# Mutations in a minibinder against conjugal transfer protein TraR

The target was conjugal transfer protein TraR from Pseudoalteromonas.

Target sequence: MFPSLNIGHNKSQFKANTGRFMSILTHDFEQQVSQALADARRQLLAKLQQASQVHERRLHAKLTNEPESDWVALLSEHLGPEYKDLIIRLERLEATQCQFDLGLFGFCSDCEEPIEPHRLEKDVTTQRCARCDSISRAQLNGHK

Starting minibinder: MLTVDDLKILLKRTSKAMKLTKEEIKKTKDEEEKKDLKRYYRRLEKMYEMFRNRLYAAQKREKQ

The predicted pose of the binder on its target:
């Protein structure tokens, strides 16, 4: 399929027997991602609001005046390593939500083939199939 | 964190979706369908801006 997102509001267009199962599974994943993203944002704000350092409390106030889509960039720019895991999770959830918006959830970012279902069940934010993930890891290791 | 390559892929896909959606808006006669397409286009614009800003930040980190 073209990443033809002309009518990205109708997810049921992927219906066939297998596609019907994938459509139902995809809806459950979308709800899971939406809830996880909201939870991650709430956890981040609570952590910043209760922080003892002034720069964290100032960042909390700044975030409440910014679109949520700008948060990862702002957080990465201003916060140290104690927030690293939360920022990474937030970014992966956002990227996954964007794949749903594009109609591309469940398809490998590199080769565009379906990602193995067990990989998505283990981590809904998975972006690559097993083969492309292995290639990507080898390239990073080889670069060093 | 998303790599520079990850972000470039996302931007390319988002940009293509924006182009196709804009062309579909021009073809669409039904006002309700056109309104839905325009709302989707605005969502794509926000997505594009988000990834562009992330790409900028990621490229700065690699230069340092």
């Amino acid at each position: 399929m073209f990443p033809s997102l002309n009518i990205g509001h109708n997810k049921s267009q992927f219906k066939a027997n297998t596609g019907r199962f994938m459509s139902i599974l995809t809806h459950d994943f979308e709800q899971q991602v939406s809830q996880a993203l909201a939870d991650a944002r709430r956890q981040l704000l609570a952590k910043l609001q209760q922080a003892s350092q002034v720069h964290e409390r100032r960042l909390h106030a700044k975030l409440t005046n910014e679109p949520e889509s700008d948060w990862v960039a702002l957080l990465s720019e201003h916060l140290g390593p104690e927030y690293k895991d939360l920022i990474i999770r937030l970014e992966r959830l956002e990227a996954t939500q964007c794949q749903f918006d594009l109609g591309l959830f469940g398809f490998c970012s590199d080769c565009e083939e379906p990602i193995e279902p067990h990989r998505l069940e283990k981590d809904v934010t998975t972006q690559r199939c097993a083969r492309c993930d292995s290639i990507s890891r080898a390239q990073l290791n080889g670069h060093k | 964190m998303l790599t520079v390559d990850d972000l470039k892929i996302l931007l390319k896909r988002t940009s293509k979706a924006m182009k196709l959606t804009k062309e579909e808006i021009k073809k669409t006669k039904d006002e309700e369908e056109k309104k839905d397409l325009k709302r989707y286009y605005r969502r794509l614009e926000k997505m594009y801006e988000m990834f562009r800003n992330r790409l900028y930040a990621a490229q700065k980190r690699e230069k340092q």

All structures and changes in binding described here were computed, not measured.

## L7Y

The first candidate, L7Y, was predicted to improve binding. In the binder's first helix, L7 had made no lasting contact with the target, whereas tyrosine lay against target E91 and hydrogen-bonded to it. Its greater reach and its hydroxyl probably suited that carboxylate. The gain came despite some losses elsewhere, including the salt bridge from binder R54 to the same glutamate. L7Y became the running best.

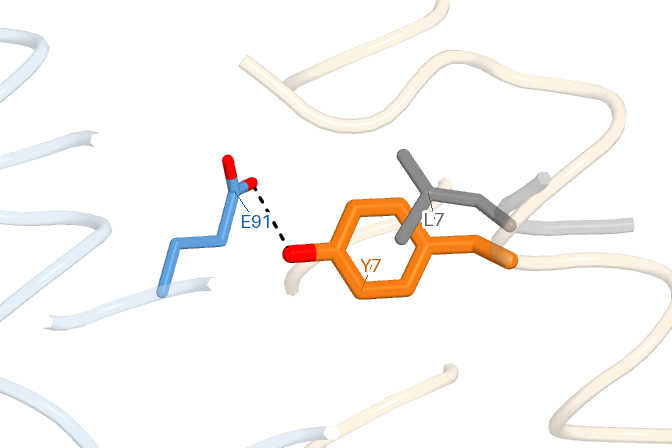
L7Y beside target E91, with the old side chain in gray, the new one in orange and target residues in blue. Each close-up shows one of several predicted models, with close polar atoms joined by dashes; the discussion ignores those that don't recur across predictions.

## R13K/M47L

R13K/M47L ranked far worse and was dropped. Binder R13, in the first helix, had hydrogen-bonded to target Q99 and rested on L104. M47, in the second helix, had covered target C98, D101 and L102. The mutant could not be placed reliably on the target, so its contacts were unknown, and neither mutation could be singled out.

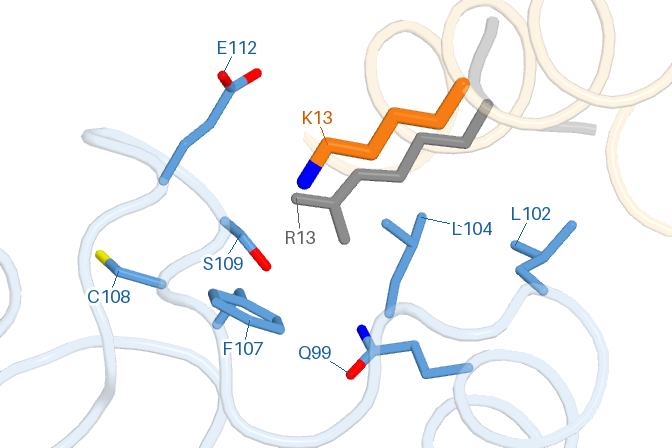
R13K with target Q99, L102, L104, F107 and C108.

## L10R/M47R/R61Y

L10R/M47R/R61Y came out about level in the prediction. Binder L10 had only grazed target A95 and Q99, and R61 had grazed E91, while M47 had been seated on C98, D101 and L102. None of the replacements held a steady contact, and the binder adopted a different pose. The tie therefore said little about whether these residues fitted the original arrangement, and the running best was kept.

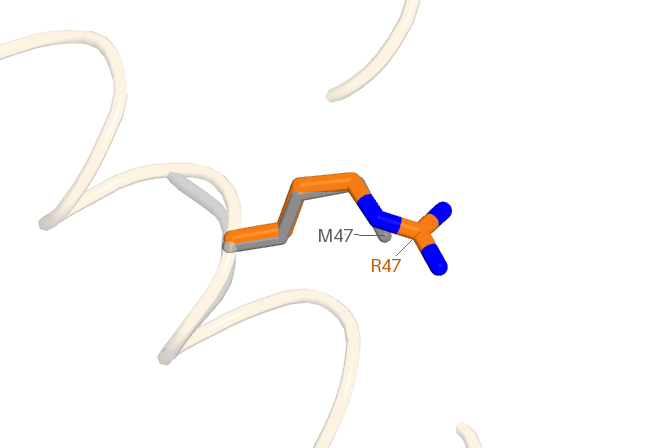
M47R, with the old binder laid onto the new pose and no target residue near enough to be drawn.

## D5N/I9P

With D5N/I9P, the modelled interaction got stronger. Both positions lay early in the binder's first helix. D5 had lacked a stable contact, but N5 hydrogen-bonded through its backbone to target R128. P9 settled against target S109, which isoleucine had only brushed.

The pose shifted, bringing binder L10 onto target A95 and moving binder M1 away from I88 and E91 and onto S76. Proline restricts the backbone and may have helped reseat this end of the helix, although the mutations were not tested separately. Both were carried forward.

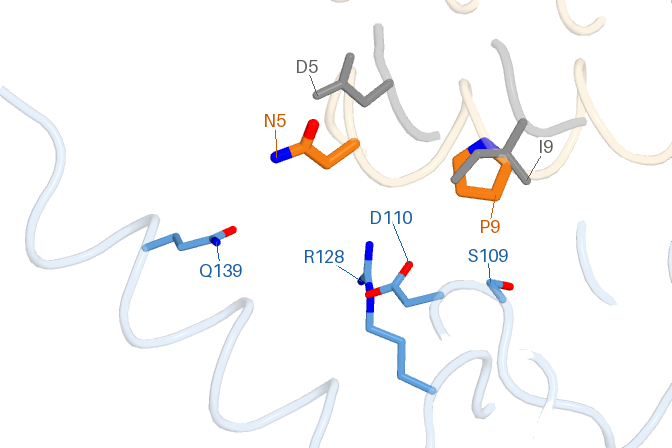
I9P and D5N with target S109, D110, R128 and Q139.

## P9S/R43N/R54E

P9S/R43N/R54E was computed to be strongly unfavorable and was discarded. Binder P9 had rested on target S109, and R43 had been marginally in touch with D101. R54 had formed a salt bridge with target E94, lain against V72 and hydrogen-bonded to the backbone of S69. No dependable pose emerged for the mutant. Placing a glutamate near the acidic E91 and E94 could have caused repulsion, but the other mutations may also have contributed.

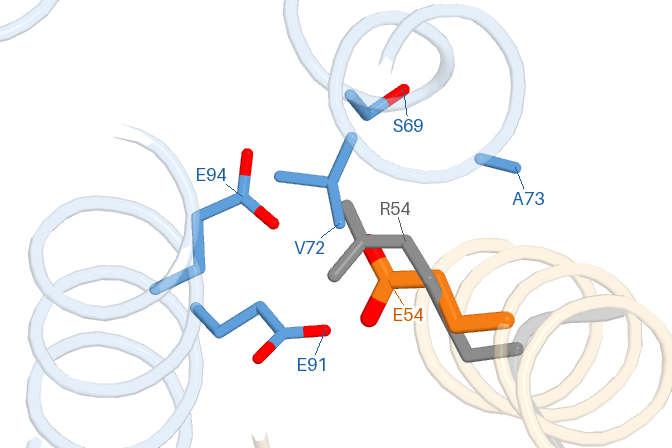
R54E with target S69, V72, A73, E91 and E94.

## K12R/T28S/R54N

K12R/T28S/R54N came out ahead in the prediction. Binder K12 had made no steady contact, while R12 hydrogen-bonded to the backbone of target S109, plausibly helped by arginine's longer reach. Position 28, in the loop between the binder's helices, stayed out of contact.

N54 gave up the arginine's bonds to target E94 and S69, but remained against V72 and hydrogen-bonded to the backbone of A73. Binder M50 and F51 both gained contact with E94, perhaps because the shorter side chain left room. Binder M1 returned to target I88, and M47 lost L102. The credit could not be divided, and all three mutations entered the running best.

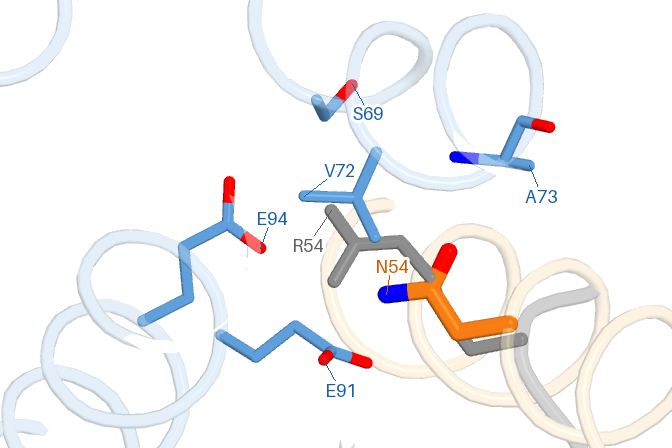
R54N with target S69, V72, A73, E91 and E94.

## Y40F

Y40F left predicted binding essentially unchanged. In the binder's second helix, Y40 had leaned on target I7 and hydrogen-bonded to the backbone of D101. Phenylalanine, lacking the hydroxyl, lost that bond and met target F2 instead of I7. The hydrogen bond thus seemed dispensable, at least when the ring found another nonpolar partner. The running best retained tyrosine.

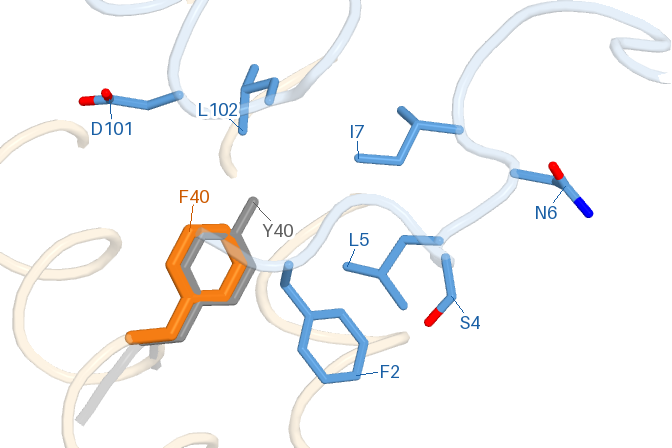
Y40F with target F2, L5, I7, D101 and L102.

## R13A/Y40L/M47L

R13A/Y40L/M47L was predicted to impair binding and was not kept. Binder R13 had lain along target Q99 and L104, with hydrogen bonds to Q99 and the backbone of F107 and C108. Alanine merely skimmed L102 and L104. Binder L40 touched target L5 in place of I7 and D101, and L47 kept D101 but lost C98. Thinner coverage at several positions together was a plausible cause.

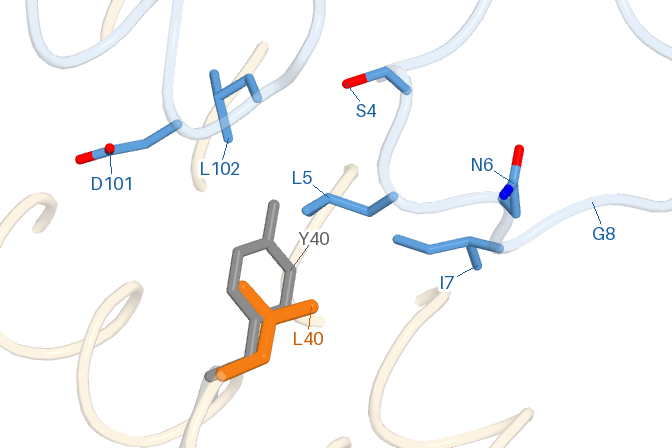
Y40L with target L5, I7, D101 and L102.

## L2K/D6H/F51V

The modelled interaction became much weaker with L2K/D6H/F51V. Near the binder's N-terminus, L2 had rested on target E91 and hydrogen-bonded to it through its backbone, but K2 held no steady contact. H6 exchanged the aspartate's salt bridge with target R128 for contact with Q127. Binder F51 had spanned target E94, A95 and C98, whereas the smaller valine scarcely reached C98.

The pose also shifted, and binder Y7 and R13 lost their hydrogen bonds to target E91 and Q99, respectively. With so much disturbed, this candidate alone could not identify a cause. It was set aside.

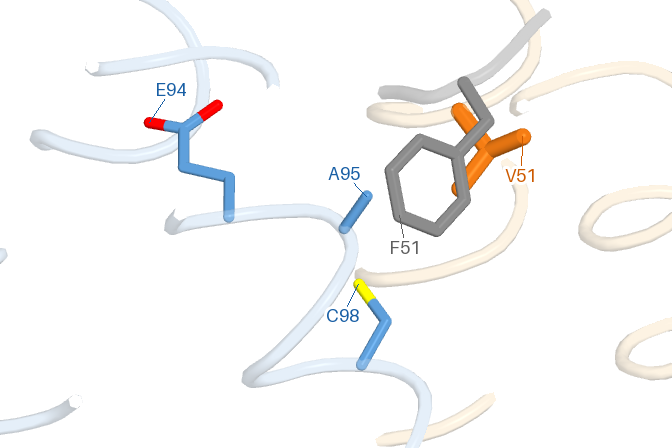
F51V with target E94, A95 and C98.

## N53H

N53H ranked about the same as the running best and was not adopted. Asparagine and histidine both made only glancing contact with target D70 and A73. This position in the binder's second helix appeared to lie at the rim of the interface, where the exchange mattered little.

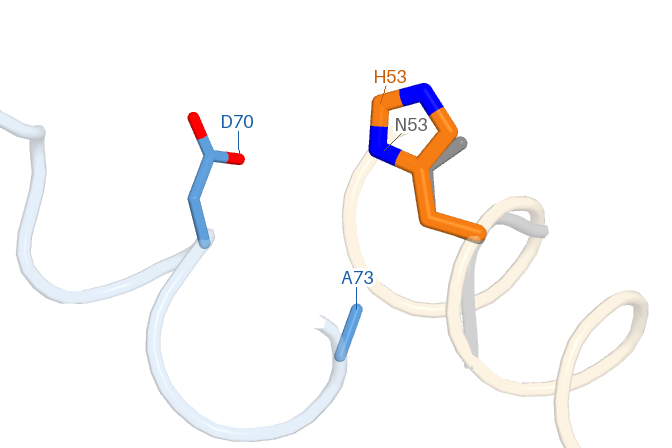
N53H with target D70 and A73.

## L2K

On its own, L2K fell far behind in the prediction and was rejected. Yet lysine, like leucine, lay against target E91 and kept the backbone hydrogen bond to it. The only contact lost was between binder F51 and target E94, so the contacts did not explain the size of the drop. A charged side chain may have been costly where a hydrophobic one had sat. The result also suggested that L2K could account for much of the decline in L2K/D6H/F51V.

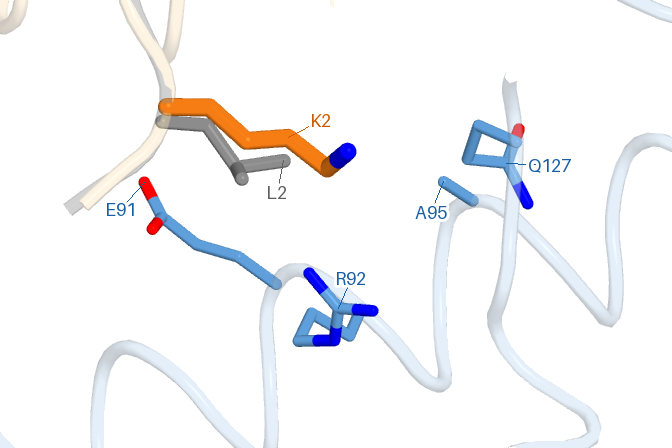
L2K with target E91, R92, A95 and Q127.

## R13Q/T14V/Y40W

R13Q/T14V/Y40W was computed to be roughly neutral. Binder Q13 stayed on target L104 but made none of the arginine's hydrogen bonds. V14, like threonine, only brushed target C98 and L102. W40 lost the tyrosine's hydrogen bond and its contact with target I7, spreading instead over L5, D101 and L102. Elsewhere, binder R61 gained a hydrogen bond to target S76, and F51 lost E94. Gains and losses may have cancelled, or may each have been small. The running best stood.

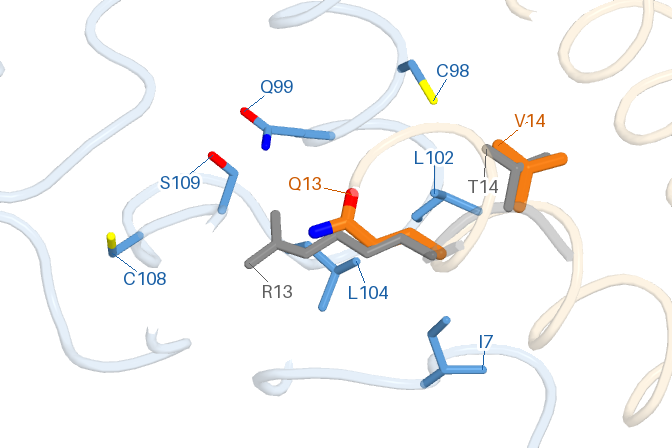
R13Q and T14V with target C98, Q99, L102, L104 and C108.

## R13N

R13N made no appreciable difference to predicted binding and was not carried forward. Asparagine kept the contact with target L104 but lost the hydrogen bonds to Q99, F107 and C108. Binder R43 gained packing against target D101, while binder N5 lost its bond to R128.

This single mutation showed that the arginine's extensive network was not required in the prediction. Hydrogen bonds at an interface replace bonds to water, so their net value can be small. It also cautioned against blaming the earlier declines simply on the loss of R13.

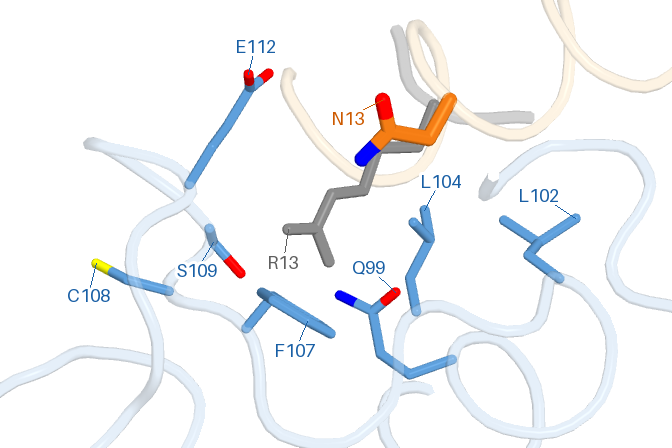
R13N with target Q99, L102, L104, F107 and C108.

## L10F/Y40F/F51H

L10F/Y40F/F51H ranked on a par with the running best, which was retained. Binder L10 had contacted target A95 and C98, while F10 kept A95 and reached Q127 instead. F40 lost the tyrosine's contacts apart from a faint touch on target D101. H51 still lay on target C98 but no longer on E94 or A95. Binder M47 moved from target D101 to L102, and R61 hydrogen-bonded to S76. Bulky rings at positions 10 and 51 apparently covered A95 and C98 well enough between them.

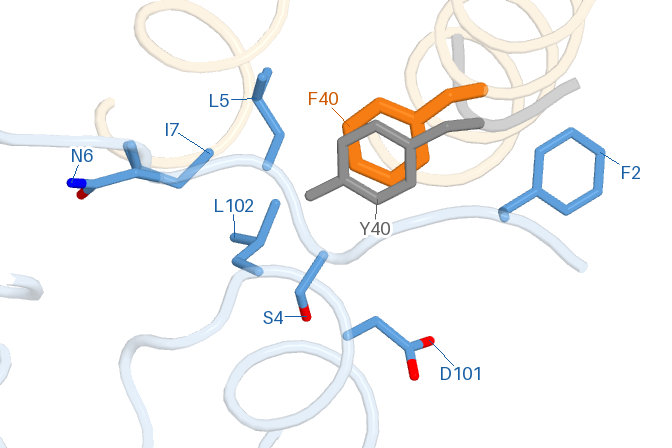
Y40F with target F2, L5, I7, D101 and L102.

## L10V/N54F

L10V/N54F was predicted to impair binding severely and was dropped. The shorter V10 left target A95 and C98 and only skirted Q99, S109 and Q127. F54 kept target V72 and extended to E91 and E94, but lost the hydrogen bond to A73.

The pose shifted. Binder P9 and R13 gained contacts along the target loop from L104 to D110, but binder M1 came off S76 and I88, and L2 lost its hydrogen bond to E91. A ring crowding the glutamates or a poorer fit at position 10 could have dislodged the binder's N-terminus.

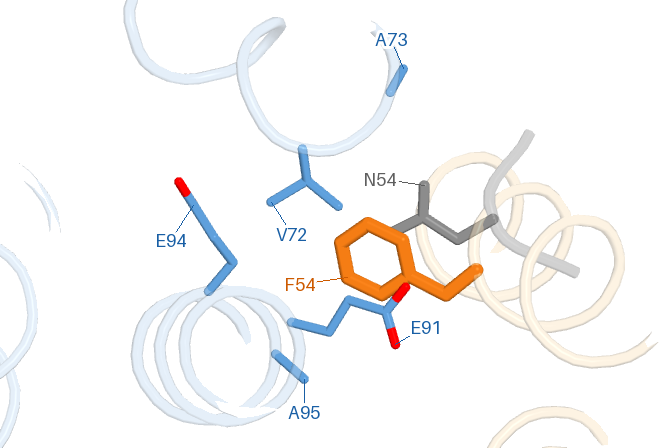
N54F with target V72, A73, E91, E94 and A95.

## R13I/R43N/A57D

R13I/R43N/A57D ranked far below the running best and was discarded. It removed binder R13's hydrogen bonds and R43's salt bridge with target D101, and put a charge where A57 had lightly touched target S76. The prediction gave no trustworthy placement from which to read new contacts. Since R13N had been tolerated, losing the R13 bonds seemed an insufficient explanation. R43N had also been part of an earlier steep decline, which made it a suspect without isolating it.

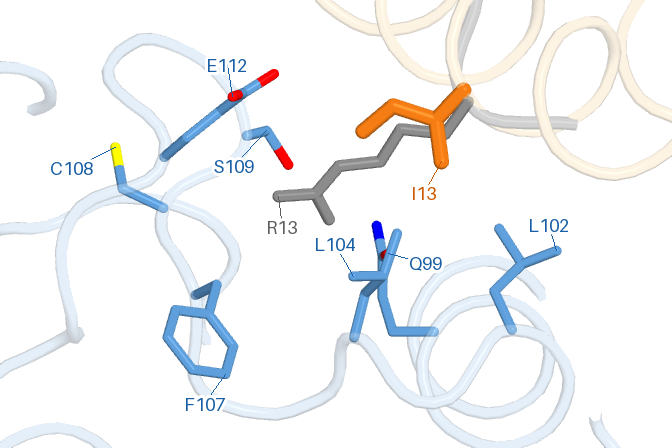
R13I, with the variant laid onto the earlier design's pose, beside target Q99, L102, L104, F107 and C108.

## L37A

With L37A, the modelled interaction stayed about as strong. Binder L37, in the second helix, had rested on target I7, and alanine no longer held that contact. Binder R61 gained a hydrogen bond to target S76 as M1 lost touch with it. The leucine's contact with this loop near the target's N-terminus seemed to add little, and the running best was unchanged.

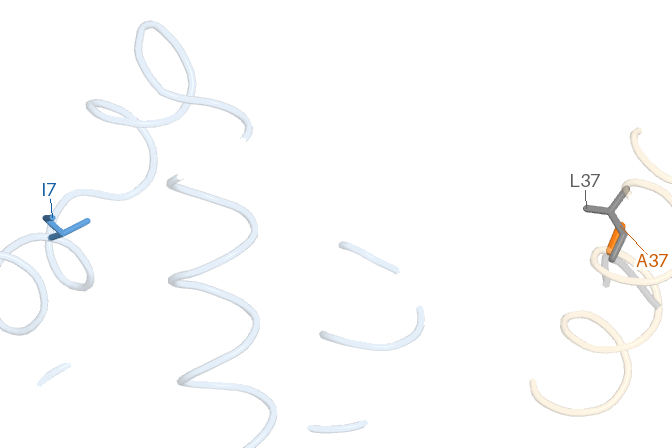
L37A with target I7.

## L10T/M50Y/N54V

L10T/M50Y/N54V was computed to be highly unfavorable and was not kept. Binder L10 had sat on target A95 and C98, M50 on S69 and E94, and N54 on V72 with a hydrogen bond to A73. The mutant's pose was too uncertain to interpret. Like L10V/N54F, it shortened position 10 and made position 54 nonpolar, so either change could have been responsible, as could the bulkier tyrosine at position 50.

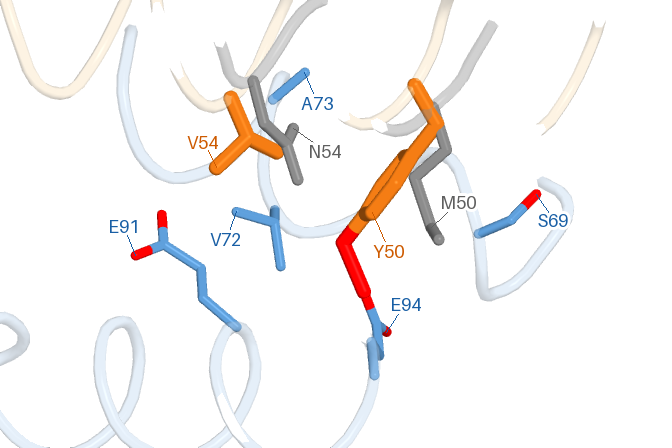
M50Y and N54V with target S69, V72, A73, E91 and E94.

## L10I/L37I/M50G

L10I/L37I/M50G came out about even in the prediction and did not replace the running best. Binder I10 kept target A95 but lost C98, and binder I37 let go of target I7. G50 only grazed target S69 and D70, where methionine had lain against S69 and E94. Binder R13 gained contact with target S109 but lost its hydrogen bond to Q99, and N5 lost its bond to R128. Even without a side chain at position 50 the design held up, suggesting that M50 contributed little.

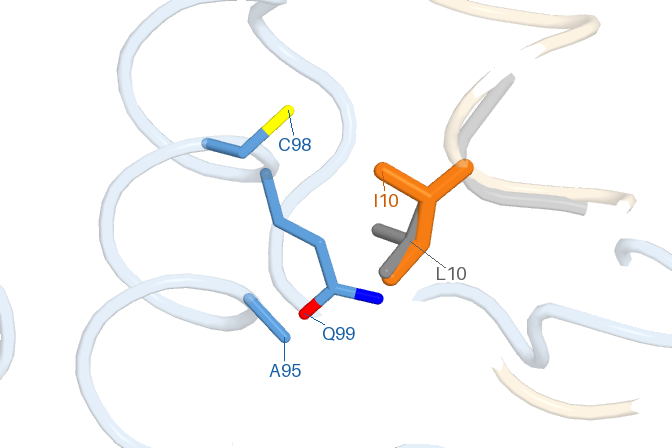
L10I with target A95, C98 and Q99.

## The final design

The best design overall combined L7Y, D5N/I9P and K12R/T28S/R54N. It ranked far better than the starting minibinder, and its interface was predicted with confidence.

Final sequence: MLTVNDYKPLLRRTSKAMKLTKEEIKKSKDEEEKKDLKRYYRRLEKMYEMFRNNLYAAQKREKQ

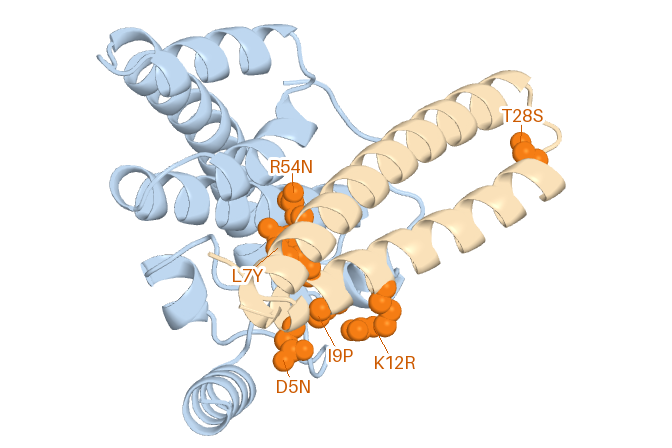
The whole final complex, with the target in pale blue, the binder in pale orange and the side chains that differ from the start as orange spheres.

## What the target wants from a binder

The predictions favored a binder anchored along the target helix from I87 to L102. The clearest evidence came from single mutations beside target E91: tyrosine outperformed leucine at binder position 7, and leucine was far better than lysine at position 2. Binder M1 extended this patch over target S76, I87 and I88.

Over target A95 and C98, the favored designs carried substantial hydrophobic side chains, L10 and F51, with M47 alongside. In combinations, isoleucine or phenylalanine at position 10 and histidine at 51 were tolerated. Position 54 did best with asparagine, small and polar, against target V72 and A73. Binder P9 and R12 met target S109, and N5 bonded to R128, although each of these residues arrived with other mutations. The salt bridges from binder D6 to target R128 and from R43 to D101 appeared worth keeping, but neither was tested alone.

Binder positions 13, 37, 40, 50 and 53 allowed more freedom, with R13N, L37A, Y40F and N53H each neutral alone. The firmest thing to avoid was lysine at position 2. The predictions also disfavored combinations containing valine or threonine at position 10, asparagine at 43, leucine at 47, or an acidic or nonpolar residue at 54, though none of these was shown to be harmful by itself.